The target was a PUA domain-containing protein from Archaea.

Target sequence: MSKDWSIRKRRPVRRKNIAPLLKELEESLQIDLSVDGAFLEMAEYGPWKMVFVDKIAKTVELKNEDDERFVFLTLRGLLDYPGSAKWIEVDHGAIPFLMNGADCMVAGVQAADENIEKGELVWIRDVTHKKPLAIGWSLLDGKEMASSTKGKGIKTLHWIGDELWEMEV

Starting binder sequence: DSEIRKLLRIYLKLAIIVFKRINQNKRSEEDYVLDEEDIKSQAKYMKEYFKENADKNPDYKDIAKISIDELVKELRKVAKEL

Predicted complex (target, then binder):
Amino acid sequence: MSKDWSIRKRRPVRRKNIAPLLKELEESLQIDLSVDGAFLEMAEYGPWKMVFVDKIAKTVELKNEDDERFVFLTLRGLLDYPGSAKWIEVDHGAIPFLMNGADCMVAGVQAADENIEKGELVWIRDVTHKKPLAIGWSLLDGKEMASSTKGKGIKTLHWIGDELWEMEV
Amino acid sequence: DSEIRKLLRIYLKLAIIVFKRINQNKRSEEDYVLDEEDIKSQAKYMKEYFKENADKNPDYKDIAKISIDELVKELRKVAKEL
Repeated sequence: MSKDWSIRKRRPVRRKNIAPLLKELEESLQIDLSVDGAFLEMAEYGPWKMVFVDKIAKTVELKNEDDERFVFLTLRGLLDYPGSAKWIEVDHGAIPFLMNGADCMVAGVQAADENIEKGELVWIRDVTHKKPLAIGWSLLDGKEMASSTKGKGIKTLHWIGDELWEMEV
Repeated sequence: DSEIRKLLRIYLKLAIIVFKRINQNKRSEEDYVLDEEDIKSQAKYMKEYFKENADKNPDYKDIAKISIDELVKELRKVAKEL
């Protein structure tokens, strides 16, 4: 059961060993992902393969339904490195539903990064404060996301208050 | 009615908790209060959500039929209780 997960295979790693991952994240999210001087670890928690930075899980590695590998930041990582790519902005009406793990309806989308492609990992932020709320699989490309009025836009995967957010390190 | 009110309370509590956590350094010592724009935004999104997800729960179909104005009125009552 999900609430019985524990951190597994937790071990220190050197920056050199995760440098390709960091570069992939920097390019994908358009961020400066500095971990200089940080204590770095790799671990697993349920379905999540992660890198910890100073004991905070900041990255995830996932596969989609077609077995394609994606890397992304956790919500705690996005608080530190929000970046300028792969974002979806929602009005306040969507927030309670996202915080209950619901998929995000396009009716709540105010704006989107137009460079998003269908099937990518994206992060959802509030329109007012730009704070990260959830991460999920985009069901539309960015232009469709911003212009559509009906249906699901993002299949929610990770949200504030879920098992990963509440994980004790 | 009472089932609709329970559902509205759950979602408004989640909104307050998230906004308090997101705004913590700027508003960490003050209770976050939903304003009228938030309540109207909640009502609009709720109708679309319950309409799109009517197949998942028979009660969602009934909730989706509530007028925007009535839903806003009920949300104001719930917000005052929180």

All structures and outcomes described here were computed from models of the binding interface, not measured.

The first mutant changed L to K at position 14, in the binder's first helix, and came out ahead in the prediction. L14 had only grazed target N100, and K14 made no lasting contact with the target, so the contacts did not explain the gain. This mutant became the baseline, the design on which further substitutions were made and judged.

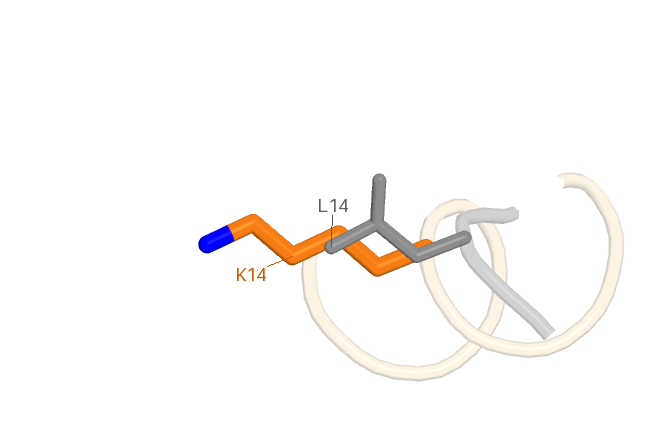
L to K at position 14, with the old side chain in gray laid onto the new pose and the new one in orange; target residues, otherwise blue, are too distant to be drawn. Dashes in these pictures mark polar contacts in a single prediction; a bond that most other predictions lack is treated as absent in the text.

The next mutant combined Q to M at position 42 with Y to L at position 45, both in the second helix, and was computed to be unfavorable. Y45 had rested against target G93, A94, F97, M105 and G108 and hydrogen-bonded to the M105 backbone. Leucine, with neither ring nor hydroxyl, lost F97 and M105. Although M42 settled against target G93, P96 and F97, the binder shifted and its D38 lost a hydrogen bond to target H92. Neither substitution was kept.

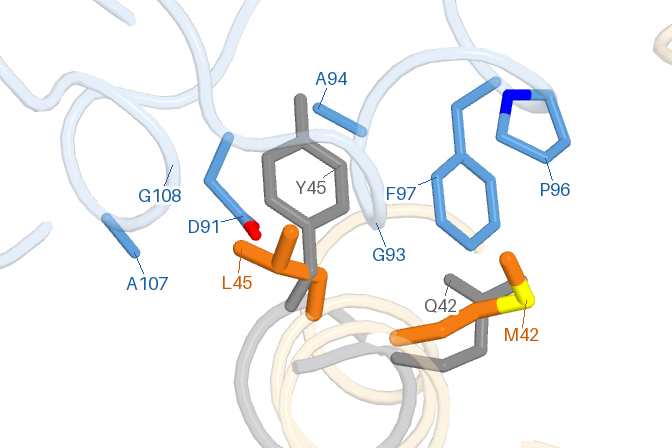
Y to L at position 45 and Q to M at position 42, with target G93, A94, P96 and F97.

Changing V to F at position 18, F to L at position 19 and Y to L at position 45 made the design less likely to bind, by the model. In the first helix, F18 touched target M99 and I160, while L19 kept target I95 but let go of P96. L45 again lacked tyrosine's hydrogen bond. The pose moved, and binder D38 and S41 lost their hydrogen bonds to target H92, D91 and G93. Losing Y45 was a plausible shared cause of both setbacks. The baseline stood.

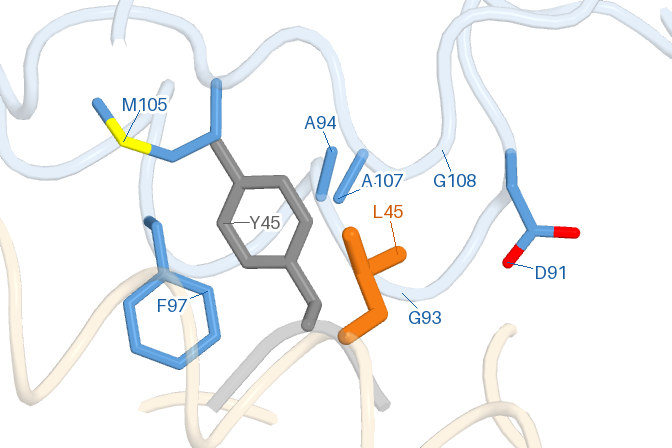
Y to L at position 45, among target D91, G93, A94, F97, M105, A107 and G108.

A mutant with V to W at position 18, E to A at position 48 and Y to H at position 49 was computed to be favorable. Where V18 had touched target P96 and M99, the broad tryptophan ring spanned I95, M99 and L133. The other positions gave up contact: A48 only brushed target M105 and A107, and H49 kept F97 without tyrosine's reach to A102 and M105. Tryptophan's hydrophobic surface may have helped, but its effect was not isolated here. All three were carried forward.

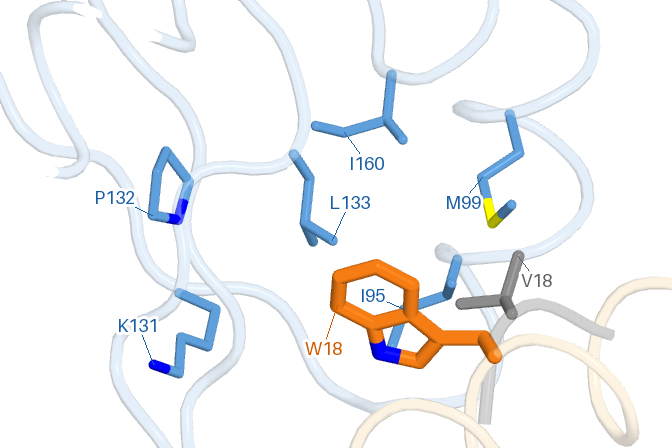
V to W at position 18, with the old binder laid onto the new pose, near target I95, M99 and L133.

On its own, Q to L at position 42 came out ahead in the prediction and joined the baseline. Glutamine had hydrogen-bonded to the backbone of target H92 and leaned on G93 and P96, whereas leucine touched only G93. The contacts alone did not account for the gain. One possibility was that the hydrogen bond had not repaid the cost of taking a polar amide out of water.

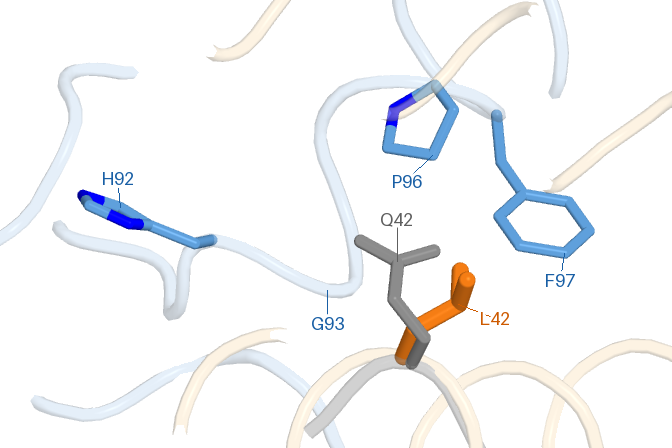
Q to L at position 42, beside target H92, G93, P96 and F97.

With D to S at position 1 and A to M at position 15, the binder was more likely to bind, by the model. Position 1, at the chain's tip, had no stable target contact in either form. In the first helix, M15 kept alanine's contact with target P96 and extended to H92, while binder W18 picked up target D126 and K131. A longer nonpolar side chain may have filled spare room, though the two substitutions were not tested apart. Both were kept.

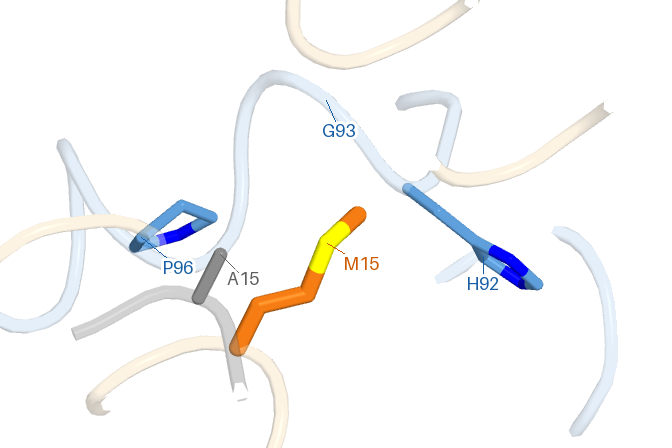
A to M at position 15, with target H92, G93 and P96.

Substituting Y to W at position 11 and I to F at position 17 left the prediction about level. W11 held tyrosine's contacts with target P96 and F97 and added N100, while F17 lost isoleucine's faint touch on target M99. Other first-helix contacts were traded: binder N23 gained a hydrogen bond to target H129, but binder K14 left target P96 and N100. Gains and losses may have cancelled, and the baseline was unchanged.

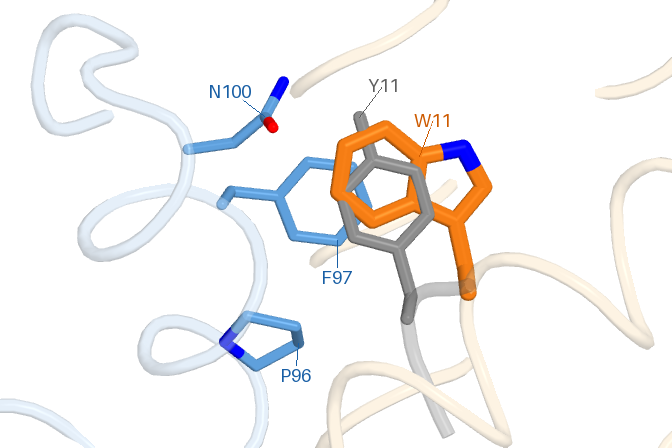
Y to W at position 11, next to target P96, F97 and N100.

Together, Y to I at position 11, L to T at position 42 and H to Y at position 49 were computed to be roughly neutral. I11 still lay against target P96 and F97, suggesting that this contact did not require an aromatic ring. T42 scarcely reached target G93, and Y49 recovered target A102 and M105 alongside F97. None of these substitutions was adopted.

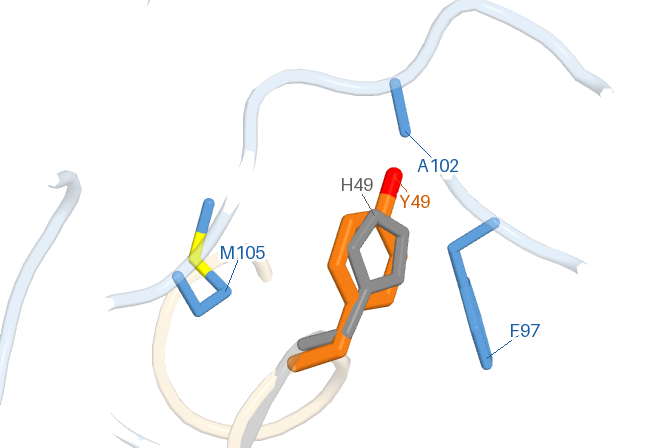
H to Y at position 49, with target F97, A102 and M105.

The mutant pairing K to H at position 14 with L to K at position 42 fell far behind in the prediction. H14 kept lysine's contacts with target P96 and N100 and added a hydrogen bond to the P96 backbone. K42 still met target G93, but binder W18, F19 and I22 lost target K131, H92 and H129, respectively. Putting a charge against an uncharged part of the target helix may have been costly, although H14 could have contributed. The pair was discarded.

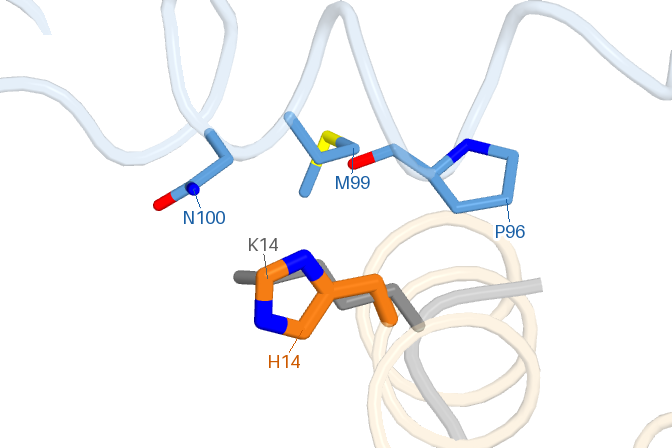
K to H at position 14, near target P96, M99 and N100.

Next came F to Y at position 19, Y to I at position 45 and H to F at position 49, a set computed to be strongly unfavorable. In the baseline, F19 had touched target H92, while Y45 and H49 both met target F97. The mutant could not be placed reliably on the target, so there were no new contacts to interpret, and it was dropped.

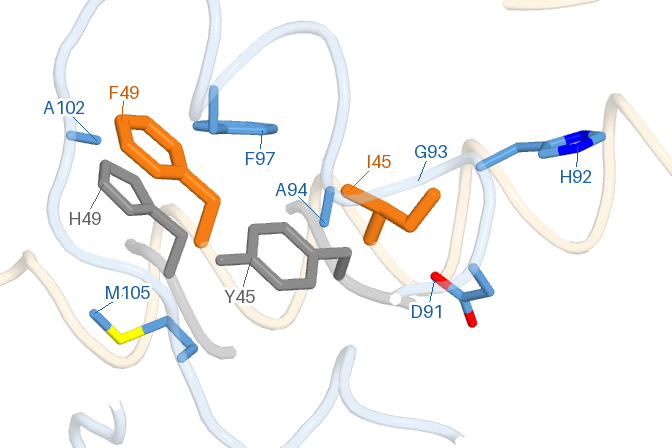
Y to I at position 45 and H to F at position 49, laid onto the earlier pose beside target G93, A94, F97 and M105.

F to L at position 19 with Y to K at position 45 made the design far less likely to bind, by the model. Again no trustworthy pose emerged. A flexible, charged lysine would be a poor stand-in for a ring lying against target A94, F97 and M105, but the loss of binder F19 may also have mattered. The baseline kept both aromatic residues.

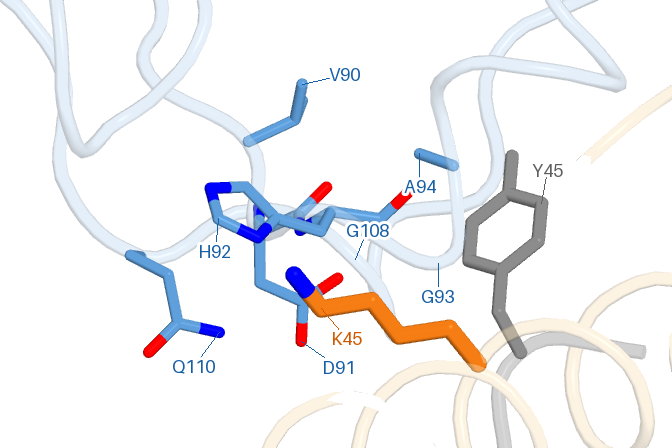
Y to K at position 45, laid onto the earlier pose near target D91, G93, A94 and G108.

The single substitution W to M at position 18 came out behind in the prediction. Methionine retained target I95 and M99 but no longer reached D126, K131 or L133, and a new hydrogen bond from binder K14 to target N100 did not compensate. This comparison suggested that tryptophan's value lay in its breadth, bridging the target's helix and nearby strands. W18 stayed.

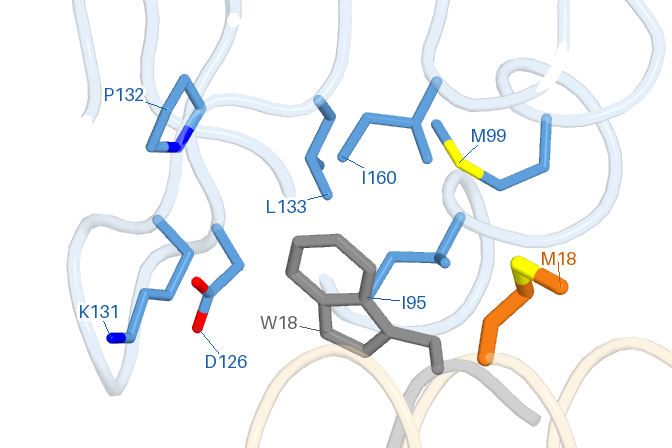
W to M at position 18, among target I95, M99, D126, K131 and L133.

A mutant carrying K to L at position 14, L to F at position 42 and Y to R at position 45 was computed to be highly unfavorable. L14 added target M99, and F42 met target P96 and F97 instead of G93. R45 kept target G93 and F97 but lost A94, G108 and M105, including the backbone hydrogen bond. The binder also moved, which made blame hard to assign, though the result matched the earlier replacements of Y45. Nothing was carried forward.

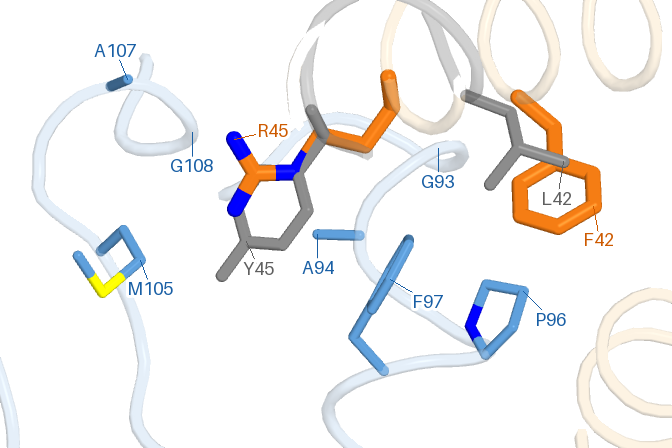
Y to R at position 45 and L to F at position 42, with target G93, A94, P96, F97 and M105.

M to L at position 15 and I to Q at position 22 gave a design more likely to bind, by the model. L15 kept target H92 and P96 and added I95, while Q22 exchanged isoleucine's contact with target H129 for a glancing one with K131. Branched leucine may have fitted the target helix more snugly, but either substitution could have been responsible. Both entered the baseline.

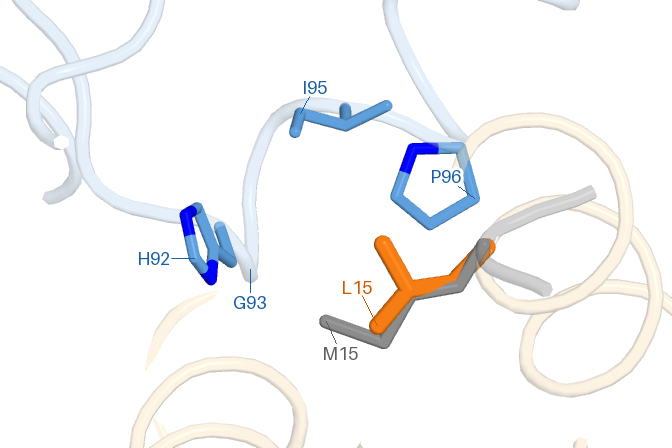
M to L at position 15, beside target H92, G93, I95 and P96.

Combining I to F at position 10, R to E at position 21 and D to E at position 62 put the mutant far behind in the prediction. Positions 10 and 21 lay in the first helix and 62 in the third, and none had a persistent target contact before or after. The pose changed, but direct contacts offered no explanation. The baseline was retained.

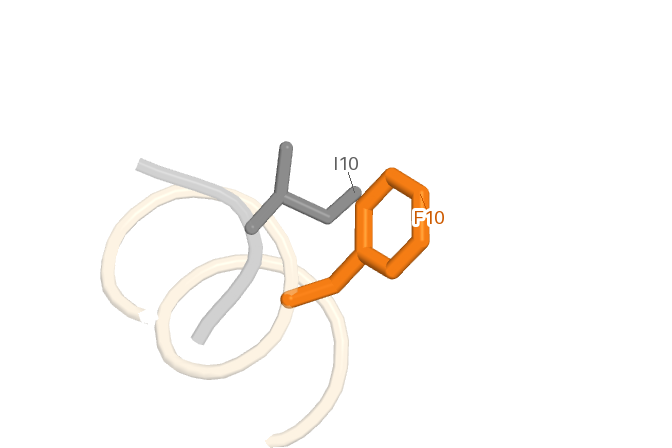
I to F at position 10, with the old binder laid onto the new pose and no target residue near enough to be drawn.

The best design overall therefore differed from the start by S1, K14, L15, W18, Q22, L42, A48 and H49. It came out far ahead of the starting binder in the prediction, with a confidently modelled interface.

Final binder sequence: SSEIRKLLRIYLKKLIIWFKRQNQNKRSEEDYVLDEEDIKSLAKYMKAHFKENADKNPDYKDIAKISIDELVKELRKVAKEL

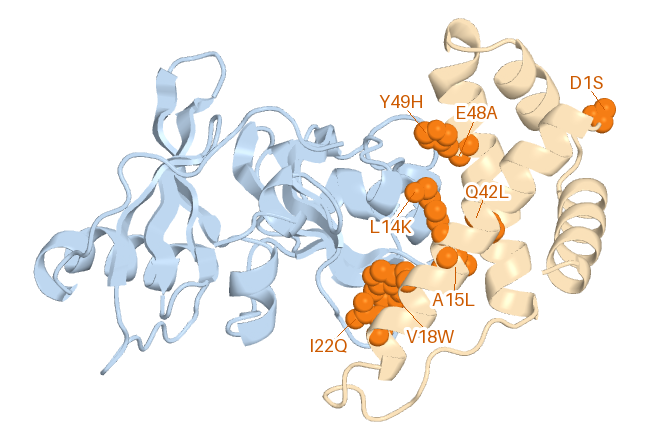
The whole final complex, with the target in pale blue, the binder in pale orange and side chains that differ from the start as orange spheres.

The predictions favored a binder whose first two helices covered the target's helical stretch from H92 to N100 with mostly nonpolar side chains. On the first helix, they preferred a broad tryptophan at position 18, reaching from target I95 and M99 to L133. Leucine at 15 and phenylalanine at 19 lay against target H92 in the best design, lysine outperformed leucine at 14, and position 11 appeared to tolerate several bulky hydrophobic residues over target P96 and F97.

On the second helix, the predictions favored leucine at 42 and tyrosine at 45, whose ring and hydroxyl offered both packing and a hydrogen bond to the target M105 backbone. Binder M46, H49 and F50 gathered around target F97. Hydrogen bonds from binder Y32, D38 and S41 to target D126, H92 and D91, respectively, added to the interface, though these positions were never varied.

The changes to avoid, by the model, were shrinking W18 and, on the evidence of combined substitutions only, placing lysine at 42 or replacing F19 or Y45. Even positions away from the target were not always safe to alter. The most consistent warning concerned binder Y45: every mutant that lacked it came out behind in the prediction.